# Designing a minibinder for a MarR family regulator

Our target is a MarR family transcriptional regulator from unclassified Limnohabitans.

Target sequence: MIADQHKIMARLVELSHWEWANLPLLKTVVGRHVYFSIVHDAIFHASGPTDRSLKQVLNHPEYTDRAVRMKLREMEDEGLITRVYNEKDKRARQIVPTAKLLDLMAKHAENTQKMLEKDFIILERQS

Starting binder: MSEEDAFELRLLSPSGLLELKSSAKPFVDDDGDEKVEITITIVDKDGDTYRKTVVFDDPNPERARKLMFIAAASMLREVLARLA

A model of the two together, with the target as the first chain:
């Protein structure tokens, strides 16, 4: 019973080591927060469509606005995100992943799948 | 496309103690933008459920299916941390 939970936890630690080694953005706590906030905001919050606006990324109690803004600038400079003018709110900018970041997310997803397949039986149902 | 789930991805632990199930639903938001809503559910052996929903701007079904693994791992980390 508890053995499955410990095995899964150990696998997730192994995934974290892979993330650390292969996704430089995820080497810092702030980088990890920004990454998951930008691309998977709703994962850590209750349901519903999310607005990936700058305000929502900055609204986190564990990190200063300055630290988050510095990380966003670094990501923008590295070509991982762009800022898009929002037609409904001309003063709000949306943070949009570029193709480069989407490719990194695909690599992340592929390796996550590989790790989970070691401990889970994957059943896929289509149409 | 159906207004129900477009596809379903299920993960089962080797002992059957944890089951992870995910689904993806394309929709159009209030601004007319195409999006994919992904719902991930973990059910433990006692039937207790843990659910989280995420929304992607990328309606590509293949990419959405791959991203479900990132969301699944994140949710597993969150659920297991709460049980610890």
């Amino acid at each position: 019973m508890i053995a499955d939970q410990h095995k899964i936890m150990a696998r997730l630690v192994e995934l974290s080591h892979w993330e650390w080694a292969n996704l430089p953005l995820l080497k810092t706590v702030v980088g990890r927060h920004v990454y998951f906030s930008i691309v998977h905001d709703a994962i850590f919050h209750a349901s519903g469509p999310t607005d990936r606006s700058l305000k929502q990324v900055l609204n986190h109690p564990e990190y200063t606005d300055r630290a988050v803004r510095m990380k966003l600038r670094e990501m923008e400079d590295e070509g991982l995100i762009t800022r898009v003018y929002n037609e409904k709110d001309k003063r709000a900018r949306q943070i949009v992943p570029t193709a480069k970041l989407l490719d990194l997310m695909a690599k992340h997803a592929e390796n996550t799948q590989k790790m989970l397949e070691k401990d889970f039986i994957i059943l896929e149902r289509q149409s | 496309m159906s207004e129900e789930d477009a596809f379903e991805l299920r993960l089962l632990s080797p002992s059957g103690l944890l089951e992870l199930k995910s689904s993806a639903k394309p929709f159009v938001d209030d601004d007319g933008d195409e999006k994919v809503e992904i719902t991930i559910t973990i059910v433990d052996k006692d039937g207790d459920t843990y659910r989280k929903t995420v929304v992607f701007d990328d309606p590509n079904p293949e990419r959405a299916r791959k991203l479900m693994f990132i969301a699944a791992a994140s949710m597993l980390r969150e659920v297991l941390a709460r049980l610890a």

Every structure here is computed, and every effect on binding is a model's judgment of the interface, with nothing measured.

## Leu9→Phe and Arg77→Met

Predicted binding after Leu9→Phe and Arg77→Met is worse than that of the incumbent, our best design so far, which here is the starting binder. Leu9, in the binder's first strand, rests on target Ile122. Arg77, in its helix, lies against target Leu12, hydrogen-bonds to Ser16 and forms a salt bridge with Glu19. Methionine cannot replace those polar links, but the variant has no reliable pose, and either change could be responsible.

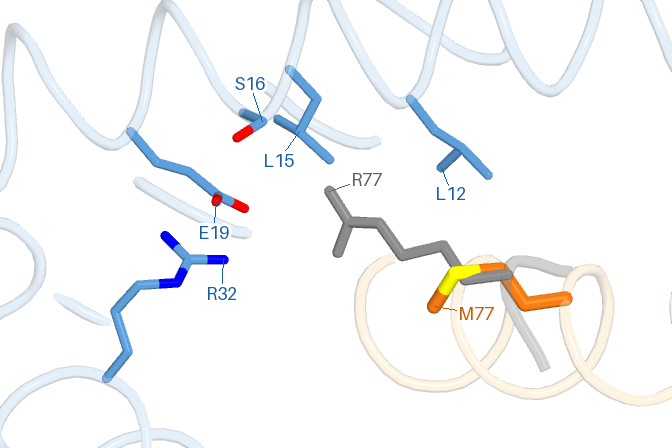
Arg77→Met beside target Leu12, Ser16, Glu19 and Arg32, with the old side chain gray, the new one orange and target residues blue. Here and below, any dashes link polar atoms that lie close in one sampled model; the text counts only contacts that most of the models share.

## Ser13→Glu and Arg77→Leu

Predicted binding strength for the Ser13→Glu, Arg77→Leu variant is far lower than for the incumbent, and its placement is uncertain. Leucine again removes the polar links at 77. Meanwhile, Ser13 sits in a loop that grazes target Asp4, Asp119 and Phe120, so glutamate may be repelled by the two acids.

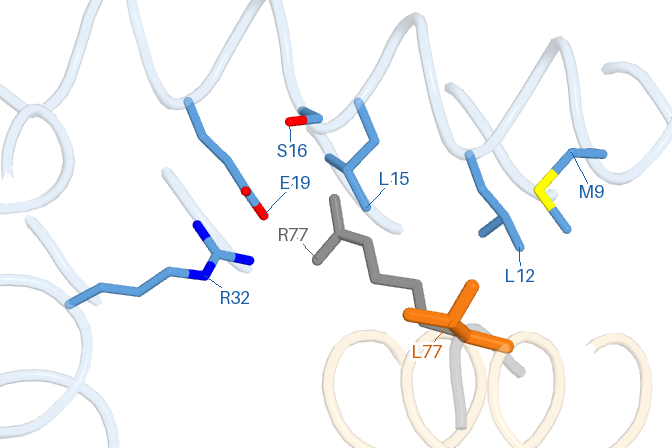
Arg77→Leu with target Leu12, Ser16, Glu19 and Arg32.

## Ile70→Ala

The computed effect of Ile70→Ala on binding is strongly negative. Ile70 reaches from the binder's helix to target His40, His108 and Ala109. With only a methyl group there, the model cannot settle on a complex, which suggests that this patch needs nonpolar bulk to fill it.

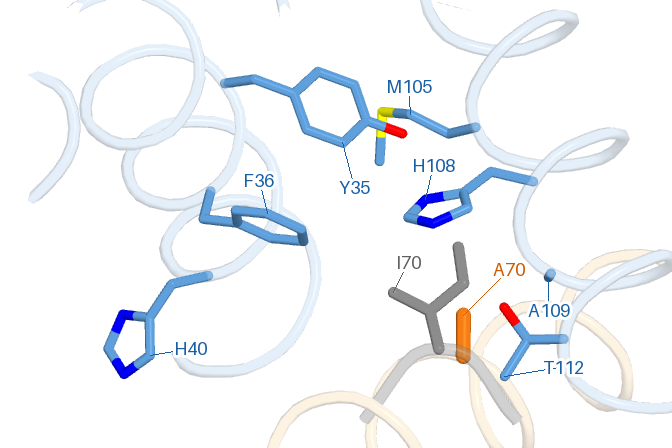
Ile70→Ala among target Phe36, His40, His108 and Ala109.

## Arg77→Gln

Against the incumbent, Arg77→Gln likely loses on predicted binding. Now we see position 77 changed alone. Glutamine keeps the contact with target Leu12 but loses the Ser16 hydrogen bond and the Glu19 salt bridge. Elsewhere, binder Ile70 gains target Phe36, while binder Leu80 leaves Gln5. Arginine's polar links seem to outweigh any repulsion from the target's nearby Arg32.

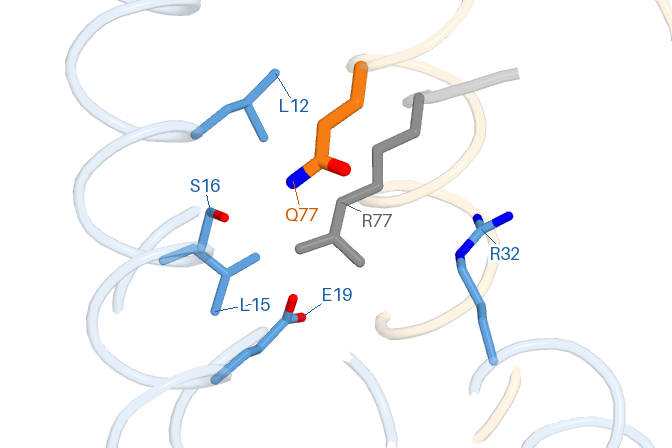
Arg77→Gln with target Leu12, Ser16, Glu19 and Arg32.

## Arg65→Tyr

Relative to the incumbent, Arg65→Tyr gives a poorer predicted binder. Both side chains only brush target Glu124 from the binder's helix, so the contacts do not explain the loss. One possibility is that a positive charge near that acid helps even without close contact.

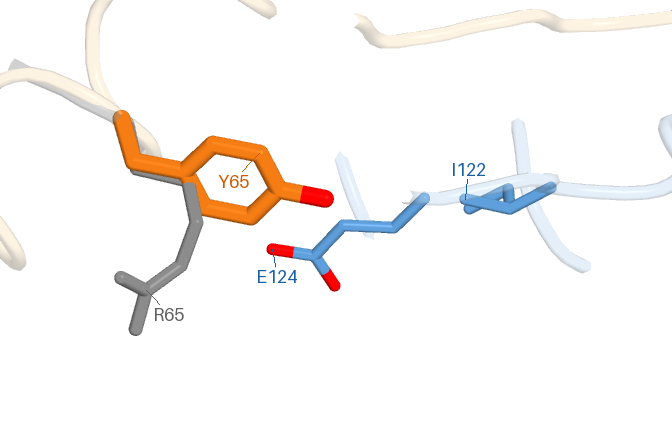
Arg65→Tyr near target Ile122 and Glu124.

## Asp57→Ala and Leu67→Ile

Modelled binding after Asp57→Ala and Leu67→Ile is on par with that of the incumbent. Loop position 57 has no lasting target contact in either form. In the helix, isoleucine leans on target Met105 just as leucine does, and binder Leu11 picks up target Leu116. The swap appears tolerated, but we keep the starting design.

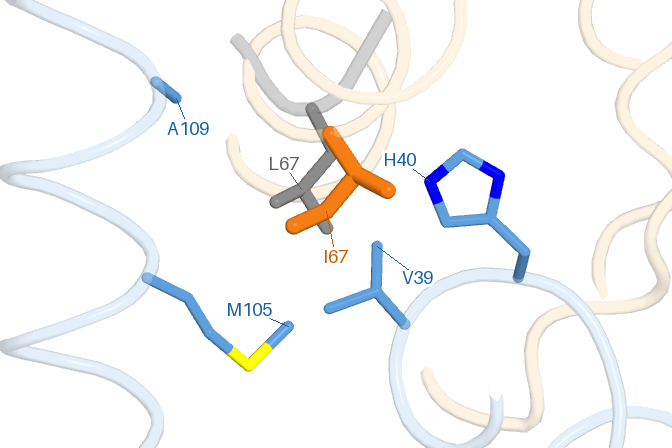
Leu67→Ile beside target Val39, His40 and Met105.

## Arg77→Phe

Binding strength for the Arg77→Phe variant is predicted to be much lower than for the incumbent, with no dependable pose. A ring could in principle cover target Leu12, but it is rigid, wide and unable to replace the bonds to Ser16 and Glu19. Hydrophobicity alone seems insufficient here.

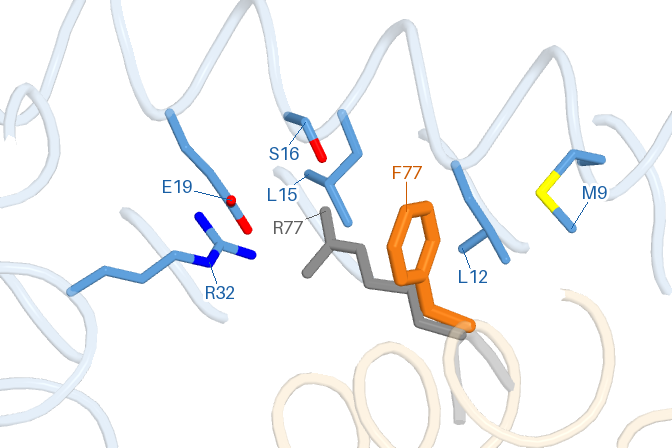
Arg77→Phe with target Leu12, Ser16, Glu19 and Arg32.

## Lys66→Tyr and Phe69→His

The predicted effect of Lys66→Tyr with Phe69→His is strongly negative, and the binder's position becomes unclear. In the incumbent's helix, Lys66 just reaches target Ala109, while Phe69 nestles against Thr112, Gln113 and Ile122. Histidine may be too polar for that pocket, or tyrosine too bulky next door; this pair cannot tell us which.

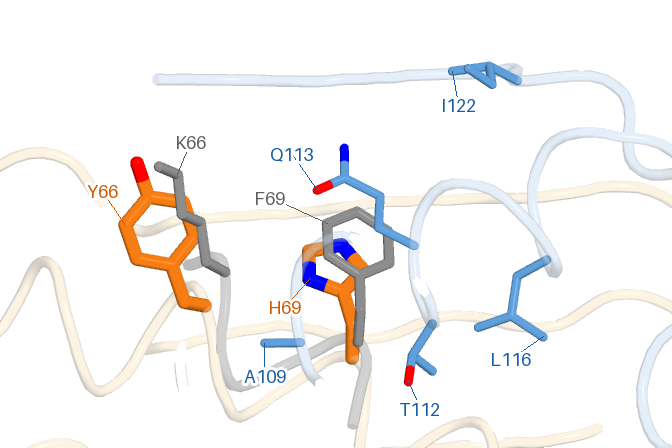
Phe69→His and Lys66→Tyr near target Ala109, Thr112, Gln113 and Ile122.

## Ala6→Ile and Phe7→Leu

Against the incumbent, Ala6→Ile with Phe7→Leu likely wins on predicted binding. Both sit in the binder's first strand, where Ala6 makes no steady contact and Phe7 skims target Arg125. Now Ile6 forms a backbone hydrogen bond with target Ser127, and Leu7 lies against Gln126. Binder Arg65 also engages target Gln113 and Glu124, and binder Leu11 reaches Leu116.

Isoleucine favors strand conformations, so it may help extend the pairing with the target's terminal strand, though neither change is tested alone. We carry both forward.

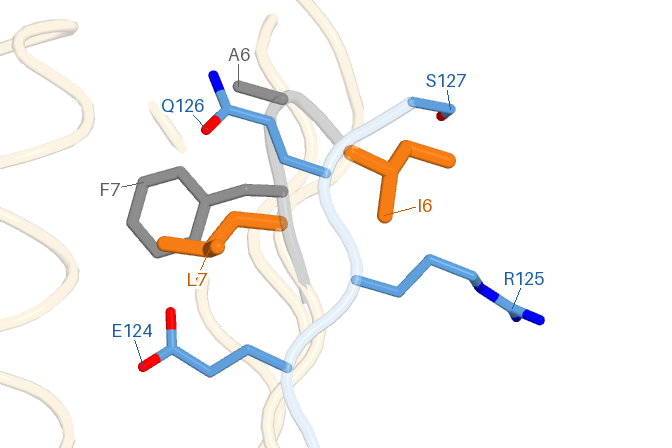
Phe7→Leu and Ala6→Ile alongside target Glu124, Arg125, Gln126 and Ser127.

## Ile6→Leu and Ile70→Met

Relative to the new incumbent, Ile6→Leu with Ile70→Met makes a weaker predicted binder. Leu6 preserves the backbone bond to target Ser127. Met70 retains target His108 and Ala109 and adds Tyr35 and Val39. Notice that extra contacts bring no gain. They leave the loss unexplained, although either position may prefer isoleucine's stiffer, branched shape.

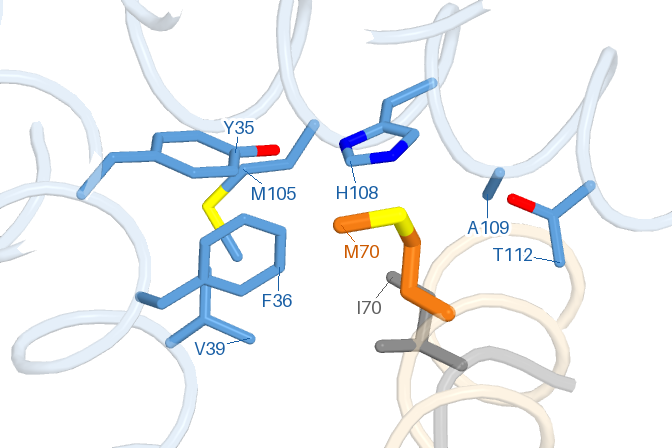
Ile70→Met among target Tyr35, Val39, His108 and Ala109.

## Asp5→Asn and Arg77→Phe

Expected binding after Asp5→Asn and Arg77→Phe is far worse than that of the incumbent, and no convincing complex emerges. Asp5 is a loop residue with only a glancing contact to target Ser127. Phenylalanine at 77 already fares badly alone, so the likelier cause is the loss of arginine's links to target Ser16 and Glu19.

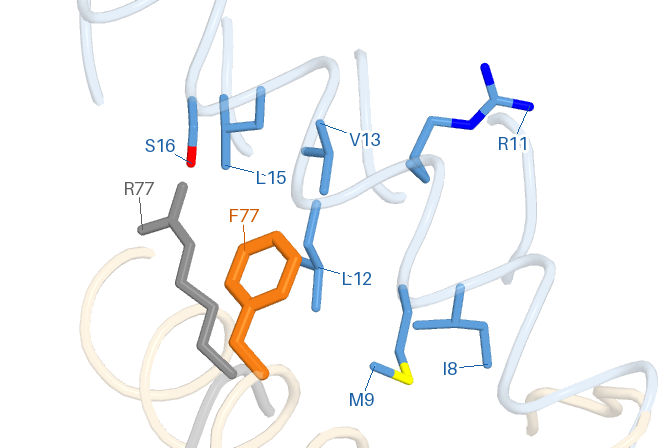
Arg77→Phe, laid onto the earlier design's pose, near target Leu12, Leu15 and Ser16.

## Ala73→His

Predicted binding strength for the Ala73→His variant falls far below the incumbent's. Ala73 points from the binder's helix toward target Leu12, Leu15 and Thr112, touching them only lightly. That might look like spare room, yet histidine leaves the model without a trustworthy pose. The space is probably too tight or too nonpolar for this ring.

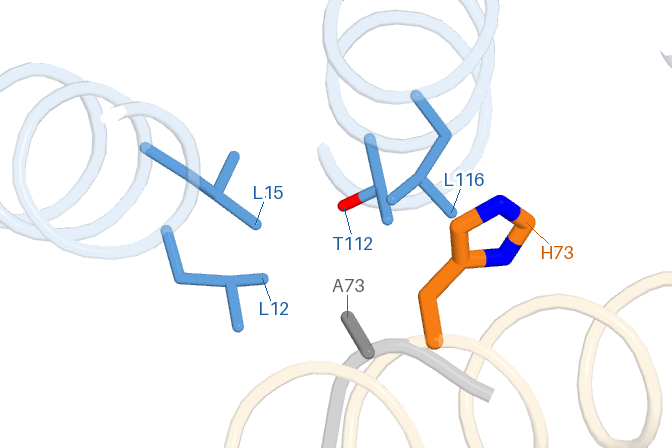
Ala73→His, laid onto the earlier design's pose, facing target Leu12, Leu15, Thr112 and Leu116.

## Lys66→Asn

The modelled effect of Lys66→Asn on binding is positive. Lysine in this incumbent contacts target Ala109, whereas asparagine meets both Ala106 and Ala109. Binder Arg63 gains target Leu102, Ile70 gains Met105, and Ser13 gains Phe120, while binder Phe56 and Leu67 let go of target Ile43. A shorter, neutral side chain may let the helix settle more snugly against these small alanines. Asn66 joins the incumbent.

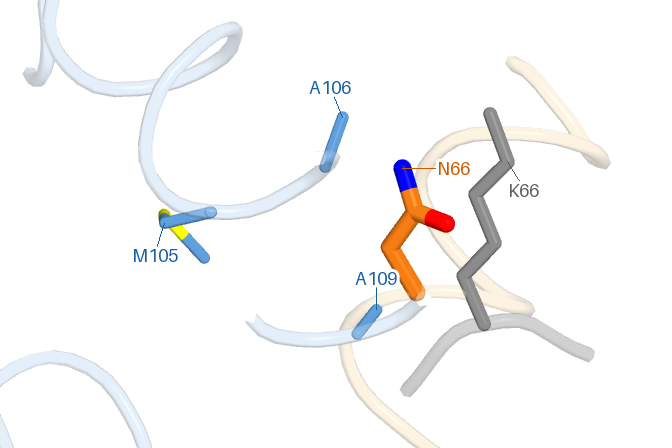
Lys66→Asn beside target Met105, Ala106 and Ala109.

## Asp33→Asn and Leu67→Thr

Against the incumbent, Asp33→Asn with Leu67→Thr likely comes out ahead in predicted binding. Position 33, in the binder's third strand, has no steady target contact either way. Leu67 presses on target Val39, while the smaller threonine only grazes Val39 and Met105, and binder Phe69 gains target Ala109. Less bulk may help seat the helix, but removing the charge at 33 could also contribute. Both changes stay.

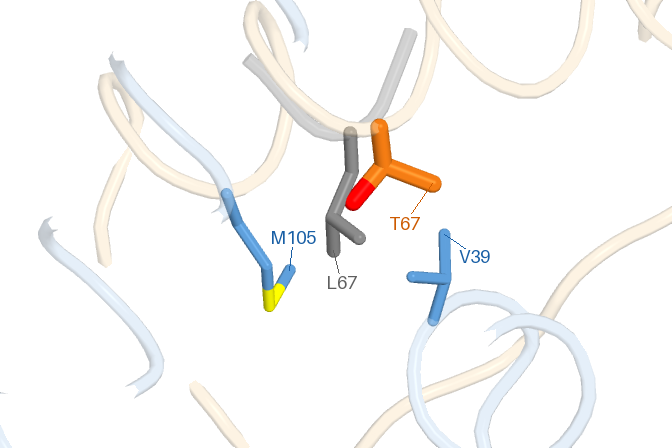
Leu67→Thr next to target Val39 and Met105.

## Met1→Gln and Leu7→Glu

Relative to the incumbent, Met1→Gln with Leu7→Glu makes a much poorer predicted binder. The binder's Met1 rests on target Arg125, a contact glutamine gives up. Leu7 covers target Glu124 and Gln126, but glutamate only brushes Arg125 and Gln126.

Binder Phe56 gains target Phe44, yet the strand pairing frays: backbone bonds from binder Ile6 and Glu8 to target Ser127 and Arg125 disappear, as does binder Leu9's contact with Glu124. Repulsion between the new glutamate and target Glu124 is plausible, though the Met1 change may share the blame.

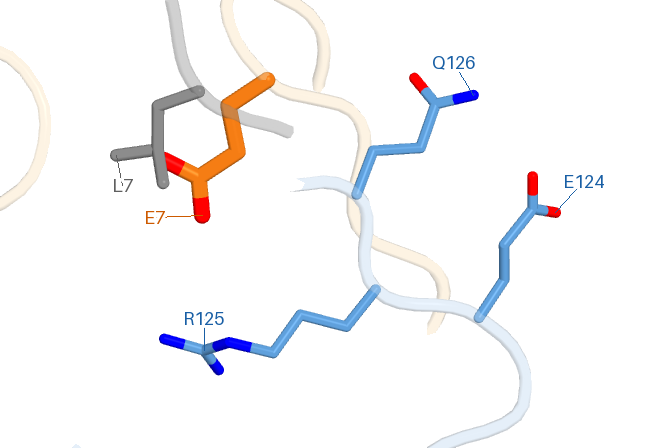
Leu7→Glu alongside target Glu124, Arg125 and Gln126.

## Leu9→Trp and Leu76→Phe

Computed binding after Leu9→Trp and Leu76→Phe is far worse than that of the incumbent, with the pose left in doubt. Leu9 in the binder's strand now lies on target Glu124, and Leu76 in its helix meets Phe120. Either larger ring could crowd the target's terminal strand.

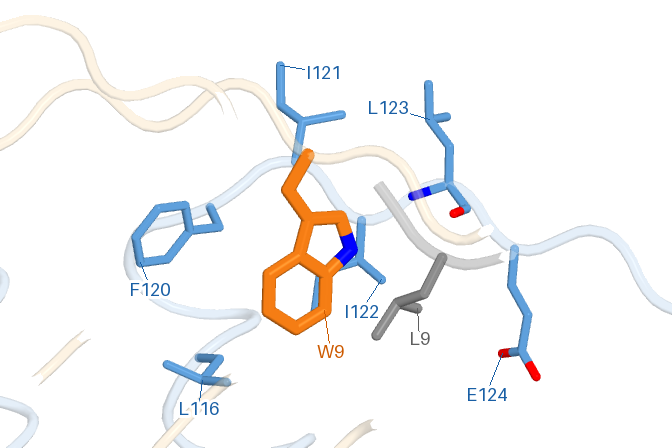
Leu9→Trp, laid onto the earlier design's pose, near target Phe120, Ile122 and Glu124.

## Pro14→Lys and Asp57→Ala

Predicted binding strength for the Pro14→Lys, Asp57→Ala variant seems level with the incumbent. In the binder's loop, Lys14 keeps proline's contact with target Asp119 and adds hydrogen bonds to the backbones of Lys118 and Asp119. Ala57, unlike aspartate, touches target Phe44, as does binder Phe56, and binder Val55 reaches target His45. However, binder Ser15 loses a backbone hydrogen bond to target Asp4. Gains and losses may cancel, and the incumbent stands.

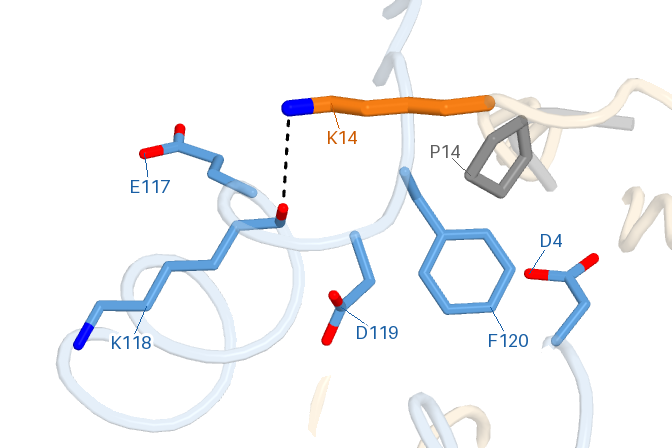
Pro14→Lys near target Asp4, Lys118, Asp119 and Phe120.

## What this target wants from a binder

The best design carries Ala6→Ile, Phe7→Leu, Asp33→Asn, Lys66→Asn and Leu67→Thr. It is predicted to bind far better than the starting design, and its interface is modelled with confidence.

Final binder: MSEEDILELRLLSPSGLLELKSSAKPFVDDDGNEKVEITITIVDKDGDTYRKTVVFDDPNPERARNTMFIAAASMLREVLARLA

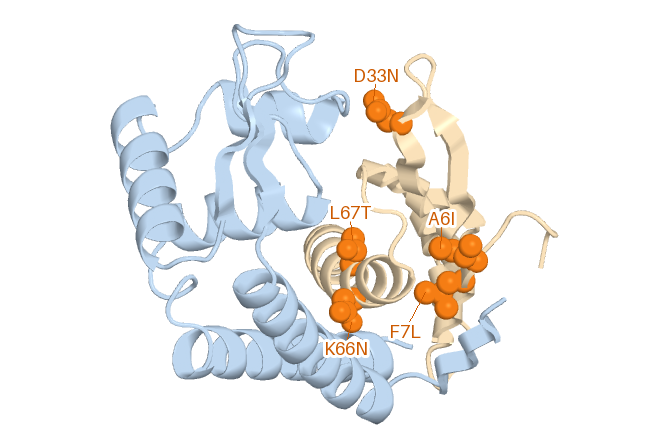
The whole final complex, with the target pale blue, the binder pale orange and side chains that differ from the start as orange spheres.

The predictions favor a binder that pairs a strand with the target's terminal strand and lays a helix against its helices. Binder residues 6, 8, 10 and 12 make backbone bonds to target Ser127, Arg125, Leu123 and Ile121. Along that strand, they favor medium-sized aliphatic side chains: Ile6, Leu7, Leu9 and Leu11.

On the binder's helix, they favor Phe69 and Ile70 as nonpolar anchors, Leu76 against target Phe120, and Leu80 against target Ile8 and Met9. Beside these belong compact residues: Asn66, Thr67 and Ala73. Binder Arg65 pairs with target Gln113 and Glu124, and Arg77 with Ser16 and Glu19. No replacement tried for either arginine holds up.

The clearest things to avoid, by these predictions, are losing either arginine, shrinking Ile70 to alanine and putting a bulky ring at 73. Acids at 7 or 13, aromatics at 9, 66 or 76, and histidine at 69 are also suspect, though each appears only alongside another change.